# Reshaping a nanobody against a MerR-type helix-turn-helix protein

The target is an HTH MerR-type domain-containing protein from unclassified Candidatus Omnitrophota, and the sequence used may be just one domain of it. Its binding site combined hydrophobic and charged helical residues with neighboring strands, loops and the C-terminal tail.

Target sequence: MDDNLVSIEQLAKMLGVSTATINYYTNLGLFKVTDRRGNARLYQKDIAKKLHEQIRQLRKQGYSLRVIQERLDKGYSI

Starting nanobody: QVQLQESGGGLVQAGGSLRLSCAASGNIISRNLNGWYRQAPGKEREFVAAIFSGGGTLYADSVKGRFTISRDNAKNTVYLQMNSLKPEDTAVYYCASANPKYWGQGTQVTVSS

Predicted complex (target, then binder):
Amino acid sequence: MDDNLVSIEQLAKMLGVSTATINYYTNLGLFKVTDRRGNARLYQKDIAKKLHEQIRQLRKQGYSLRVIQERLDKGYSI
Amino acid sequence: QVQLQESGGGLVQAGGSLRLSCAASGNIISRNLNGWYRQAPGKEREFVAAIFSGGGTLYADSVKGRFTISRDNAKNTVYLQMNSLKPEDTAVYYCASANPKYWGQGTQVTVSS
């Protein structure tokens, strides 16, 4: 079942953000590159979509992206 | 080649509980993003829950507060504890690793009223 994998361009389009935003989240460790096809980075679309929704919600509550990343590393639910 | 095998599905009455297990044949659980998905007949597969390599978790809104994903890295196993089950939870449940080649074959969960 490979229909869950999307390119950075497809993911940006689905989430309504720039590819620069996806790169930024990837570099912070919030989004995970799940696979590669040659030089193309691939993401799991369902997880990235839900994670983006939760990031936006936590940001509205005043959490920085750094704190959100730390919560994932420390085993918290987000 | 790594294989994932789901178990723990079955028939349960609404309000009941089930615990799904996903055993991996290789040492991939601790190092990867692992998740549970489900698909009801005639519907698209939907995300249920994920556990990140650092232990953080993420849930679909429809299951948050009722389902708990966990793992045992020593046993190469991911779990899904499903409480307060509803008929709407009826589906085939699949576990998956971050690498899309690693999907299980699915386990049926049926919740009757």

All structures and binding changes were computed, and none was measured in the lab. Residues are numbered sequentially along each chain, not by an antibody scheme. Every replacement was made in the binder, and each mutant was compared with the parent, meaning the best design up to that point.

## CDR2 and the helical face

One replacement was made: L58I. The predicted outcome was essentially no change in binding. Leu58, in CDR2, had rested against target Lys50, Leu51, Gln54 and Ile78. Isoleucine lost Gln54 but kept the rest, suggesting that a similarly sized hydrophobic residue could do the same job. The parent was retained.

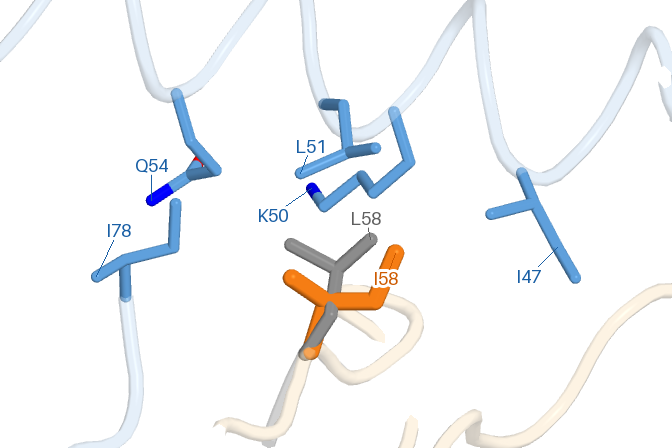
L58I is shown near target Lys50, Leu51, Gln54 and Ile78, with the old side chain gray, the new one orange and target residues blue. Only one of the repeated predictions is pictured each time, with dashes for its possible hydrogen bonds; only those that persist from model to model count as bonds in the text.

With F52Y/G54F/G55S, binding would probably be severely compromised. In the parent's CDR2, Phe52 lay against target Leu51 and Leu72, while Gly54 and Gly55 skimmed the stretch from Leu72 to Gly75. The mutant could not be placed reliably on the target. Added bulk may have crowded the loop, but no single replacement could be blamed.

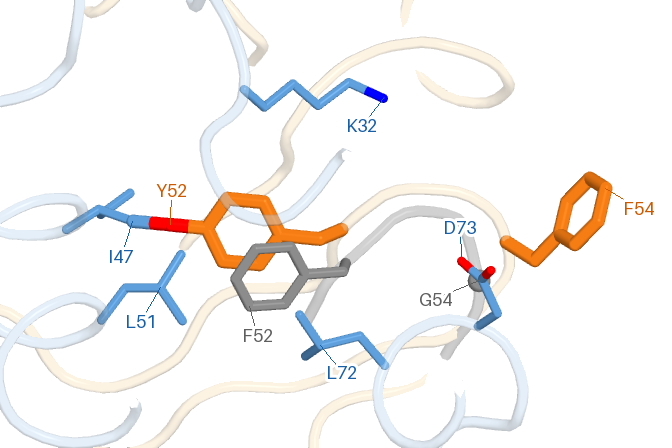
G54F and F52Y are shown with target Leu51, Leu72 and Asp73.

According to the prediction, L33F/F52T/G56E bound far worse than the parent. Leu33, in CDR1, had contacted target Ile47, and Gly56 had made a backbone hydrogen bond with target Leu72. No dependable binding mode emerged. Losing the ring at position 52 and putting a charged side chain near the target backbone were both plausible causes.

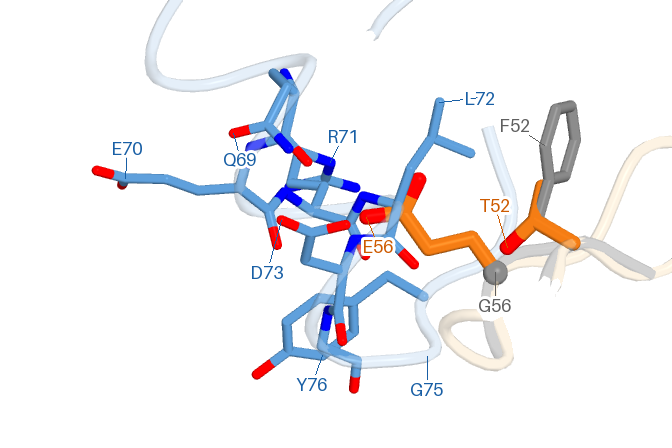
G56E and F52T, laid onto the parent's pose, are shown beside target Gln69 through Tyr76.

The L58E mutant was dropped, with much weaker predicted binding. The model found no convincing complex. Since isoleucine had been tolerated here, the likely problem was a carboxylate pushed against target Leu51 and Ile78, where it would shed water at a cost that nearby Lys50 apparently could not repay.

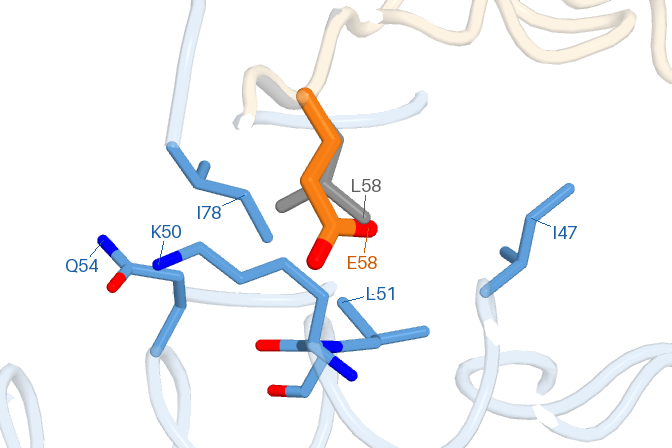
L58E, laid onto the parent's pose, is shown among target Lys50, Leu51, Gln54 and Ile78.

## CDR3 and the CDR2 turn

P100F was predicted to be highly favorable for binding, and became the parent. Pro100, in CDR3, had touched target Leu5, whereas phenylalanine settled against target Gln44. Binder Leu33 and Ala50 left target Ile47, while Leu33 and Asn99 picked up target Lys32. Asn99 also hydrogen-bonded to the backbone of target Val33. Removing proline's constraint may have let the loop reseat, so the benefit probably extended beyond the new ring.

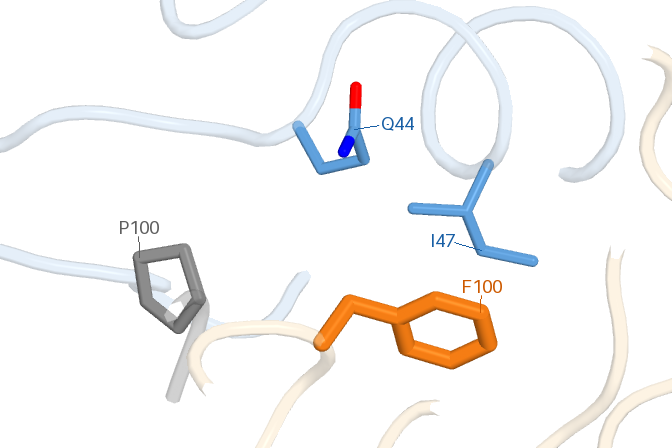
P100F is shown with target Gln44 and Ile47, the old binder laid onto the new pose.

Mutant G54A/G55A/T57K behaved as a badly compromised binder in the model. Both glycines had only brushed the target, but Thr57 had paired through its backbone with target Tyr76 and Ile78. The mutant had no trustworthy pose. The alanines may have restricted the turn, or lysine may have disturbed the pairing.

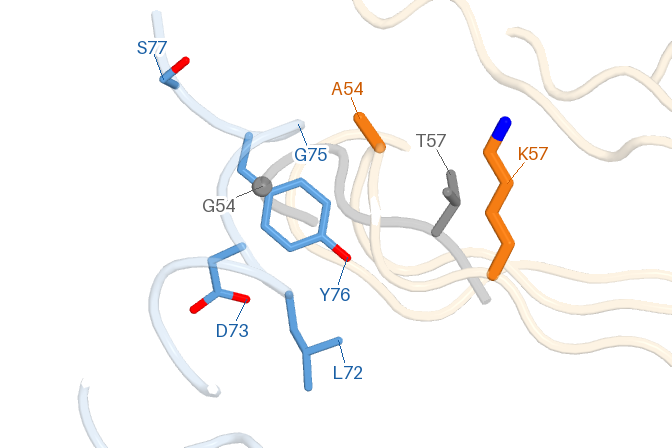
T57K and G54A are shown near target Leu72, Asp73, Tyr76 and Ser77.

Three replacements were made together: F52W/S53G/A98G. The predicted outcome was an improvement, and this mutant became the parent. Trp52 kept phenylalanine's contacts with target Leu51 and Leu72 and added hydrogen bonding to the backbone at target Gly29 and Leu30, as an indole NH can and a phenyl ring cannot. Position 53 still made no steady contact, and position 98 still only grazed target Thr34. Elsewhere, Phe100 reached target Ile47, and binder Asp61 lost its salt bridge to target Lys50. Tryptophan offered the most visible explanation, but its contribution was not isolated.

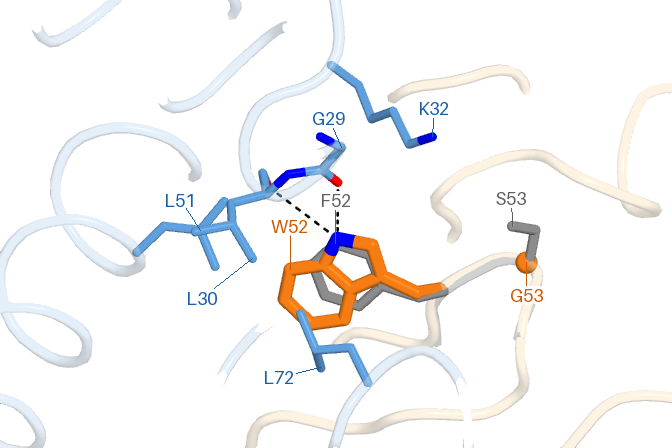
F52W and S53G are shown with target Gly29, Leu30, Leu51 and Leu72.

## The target's tail and the interface rim

With T57I, binding would probably be weakened. Ile57 preserved the backbone pairing with target Tyr76 and Ile78 and added contact with Ser77, so the contacts did not explain the decline. Threonine's hydroxyl may simply have suited this polar edge better, and Thr57 stayed.

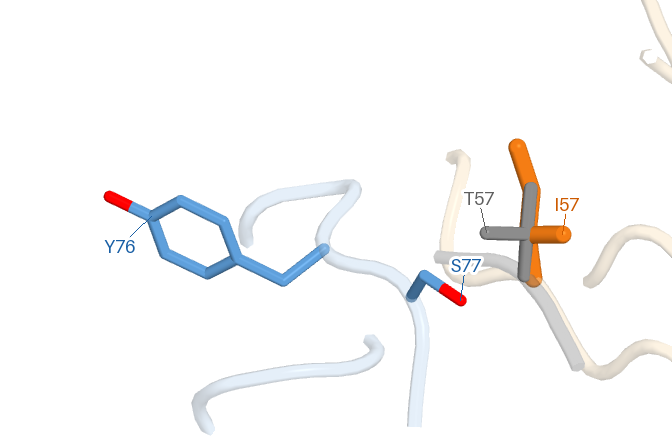
T57I is shown beside target Tyr76 and Ser77.

According to the prediction, R31M/G55R/Y59R bound worse than the parent. Before and after, position 31 in CDR1 merely brushed target Lys32, and position 55 brushed target Leu72 and Gly75. Arg59 kept tyrosine's light touch on target Ser77 but not on Lys50. These small differences gave no clear cause.

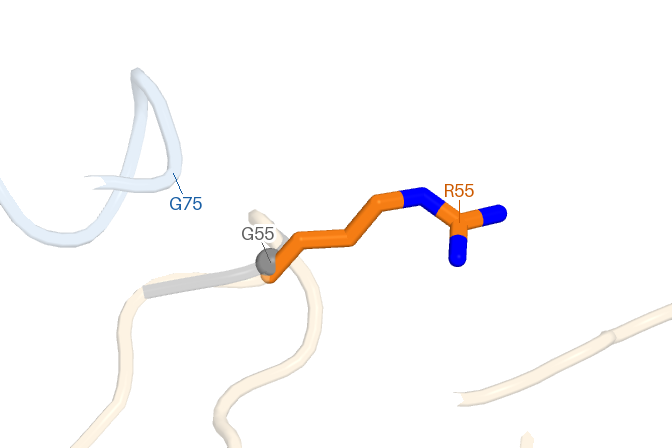
G55R is shown next to target Gly75.

The W52F/G54L/F100Y mutant was set aside, as it was predicted to bind less well. Phe52 still contacted target Leu51 and Leu72 but lost the hydrogen bonding to Gly29 and Leu30. Leu54 gained contact with target Asp73, and Tyr100 matched phenylalanine's contacts with target Gln44 and Ile47. The result fitted a role for the indole NH, although the other replacements could have contributed.

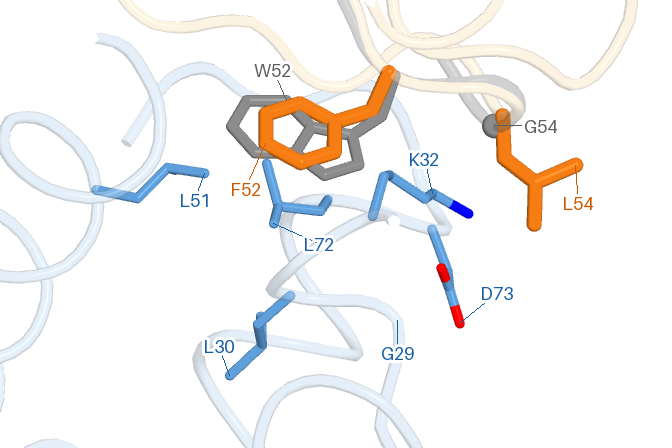
W52F and G54L are shown with target Gly29, Leu30, Leu51, Leu72 and Asp73.

K101R was about neutral for predicted binding. In CDR3, both lysine and arginine leaned on target Asp35 and formed a salt bridge with it. Arginine also reached target Thr34, to no evident benefit. Either positive side chain seemed adequate, and Lys101 was kept.

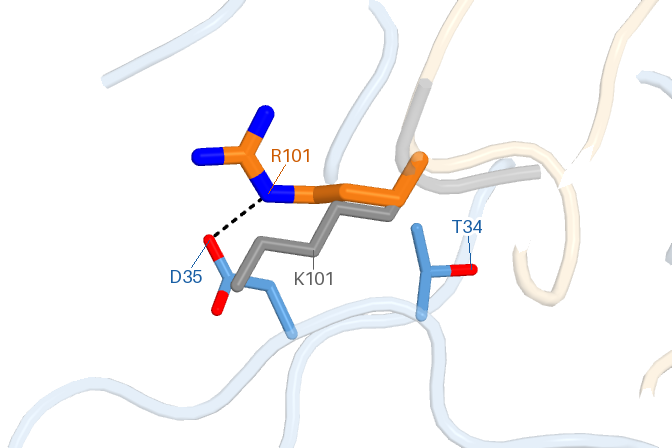
K101R is shown with target Thr34 and Asp35.

## The glycines of CDR2 and CDR3

Mutant G56L behaved as a much poorer binder in the model. Leucine contacted target Leu72 and Ile78, but glycine's backbone hydrogen bond to Leu72 disappeared. Binder Leu33 gained target Ile47, and Trp52 gained Lys32 and Ile47 while losing its bond to Gly29. In the framework, Tyr37 lost a hydrogen bond to the backbone of target Ile47, and Arg45 its salt bridge to target Asp46. The side chain probably wedged apart closely fitted backbones, disturbing the wider interface.

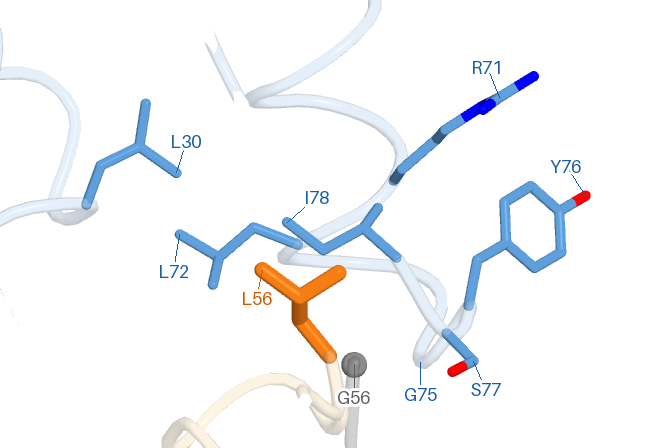
G56L is shown among target Leu72, Gly75, Tyr76 and Ile78.

A replacement was made in CDR3: G98L. The predicted outcome was a decline in binding. Like glycine, leucine hardly reached target Thr34, and binder Asp61 actually regained its salt bridge to target Lys50. The contacts left the loss unexplained, though the loop may have preferred a small residue.

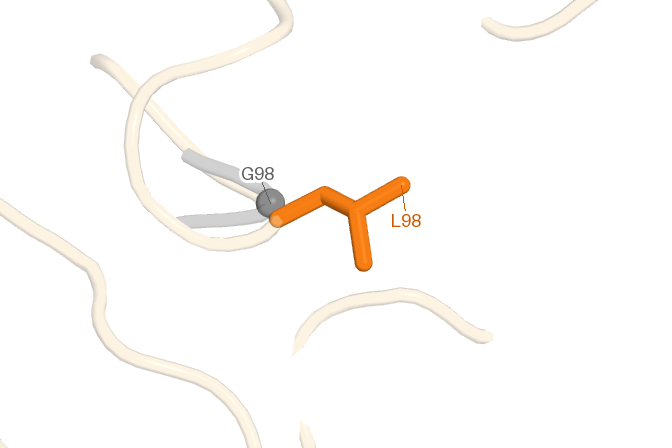
G98L is shown with no target residue close enough to be drawn.

With G54T, binding would probably be improved, and this mutant became the parent. Gly54 had only skimmed target Leu72 through Gly75. Threonine hydrogen-bonded to the backbone of Leu72 and rested against Asp73. Leucine had also reached Asp73, but without that bond, so a compact polar side chain appeared to suit this spot.

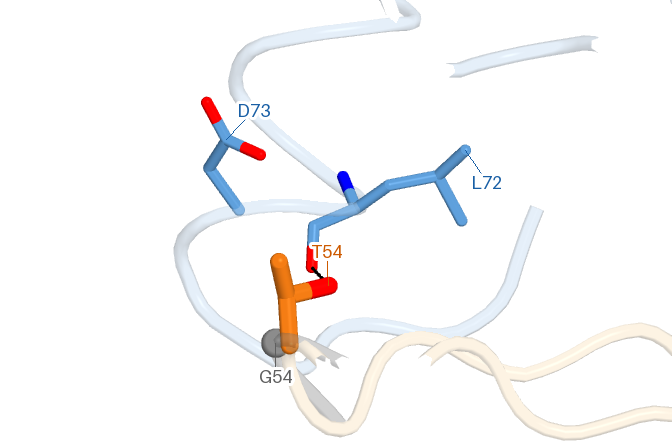
G54T is shown with target Leu72 and Asp73.

According to the prediction, G55N bound far worse than the parent. Gly55 had made only glancing contact with target Leu72 and Gly75, yet the mutant yielded no reliable complex. Glycine may have helped shape the turn. It was not strictly required for a pose, however, since the earlier mutant carrying Arg55 had kept one.

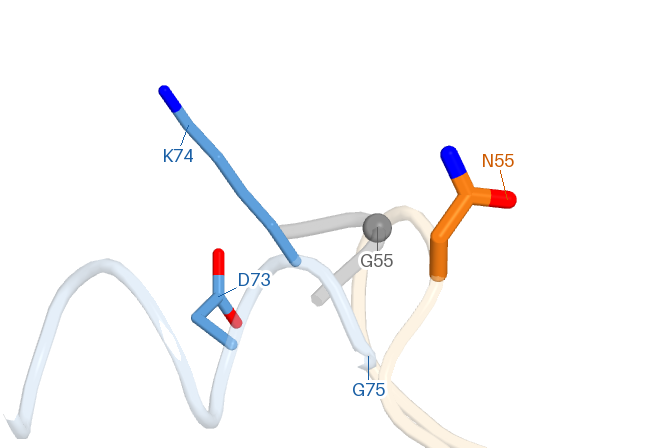
G55N is shown near target Asp73, Lys74 and Gly75.

## Around target Gly29 to Thr34

The T54M/G98Y/N99M mutant was discarded, with far poorer predicted binding. In the parent, Thr54 had bonded to target Leu72, and Gly98 had grazed target Thr34. Asn99 had lain against target Lys32, bonded to the Val33 backbone and used its own backbone to bond to Thr34. No credible pose remained. Losing the polar side chains or adding bulk at position 98 could each have been responsible.

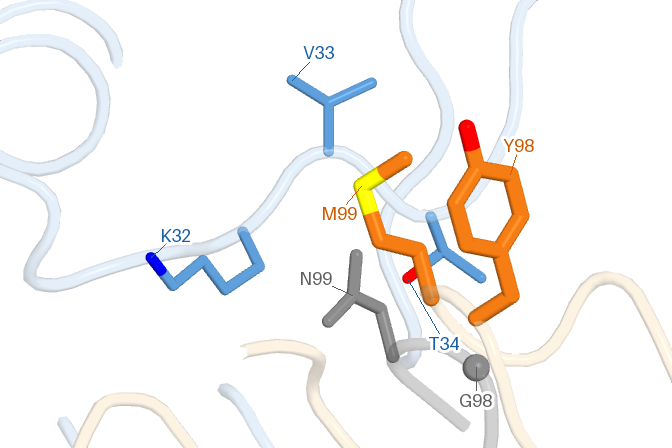
N99M and G98Y are shown with target Lys32, Val33 and Thr34.

W52V was predicted to be strongly unfavorable for binding. Trp52 had covered target Leu51, Leu72 and Ile78 while bonding to Gly29 and Leu30, but valine scarcely reached Ile47 and Leu72. The binder shifted, so that Thr54 lost target Leu72 and Asp73, and Arg45 lost target Asp46. New contacts from binder Tyr37, Leu58 and Tyr59 to target Asp46, Leu51 and Lys50, respectively, did not compensate. The large ring probably held CDR2 in place.

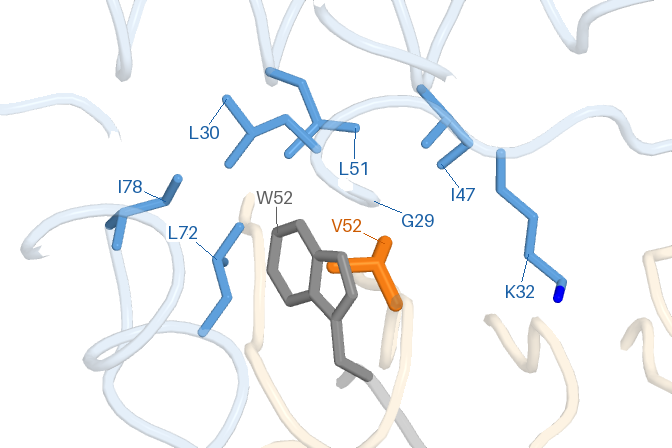
W52V is shown with target Gly29, Leu30, Leu51, Leu72 and Ile78.

## What this target wants from a binder

The best design carried F52W/S53G/G54T/A98G/P100F. It had a confidently modelled interface and was predicted to bind far better than the starting nanobody.

Final nanobody: QVQLQESGGGLVQAGGSLRLSCAASGNIISRNLNGWYRQAPGKEREFVAAIWGTGGTLYADSVKGRFTISRDNAKNTVYLQMNSLKPEDTAVYYCASGNFKYWGQGTQVTVSS

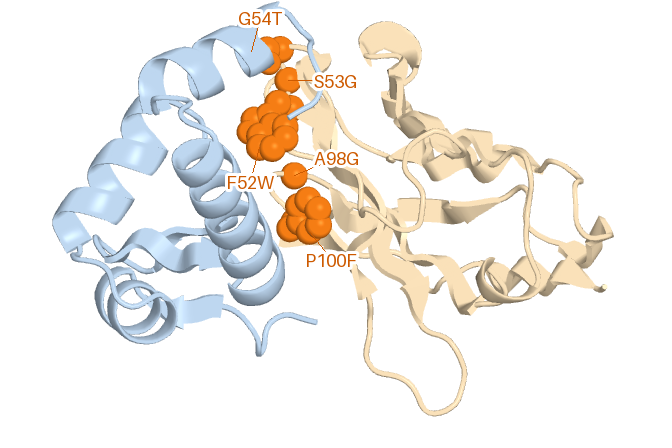
The final complex is shown with the target pale blue, the binder pale orange and the side chains that differ from the start as orange spheres.

In CDR2, the predictions favored a large aromatic at position 52, preferably tryptophan, to cover target Leu51 and Leu72 and bond to the nearby backbone. They favored threonine at 54, glycine at 55 and 56, threonine at 57 along the target's tail, and leucine or isoleucine at 58.

In CDR3, they favored a small residue at 98, phenylalanine at 100 against target Gln44 and Ile47, and lysine or arginine at 101 opposite target Asp35. Asn99 bonded to the target backbone, though it was never replaced alone. Framework Tyr37 and Arg45 met target Asp46, and Phe47 lay against target Ile47 and Lys50, but these positions were not varied.

The predictions argued against a small side chain at 52, a negative charge at 58, asparagine at 55 and bulk at 56 or 98. Extra contact alone was a poor guide, especially when it came at the expense of backbone hydrogen bonds.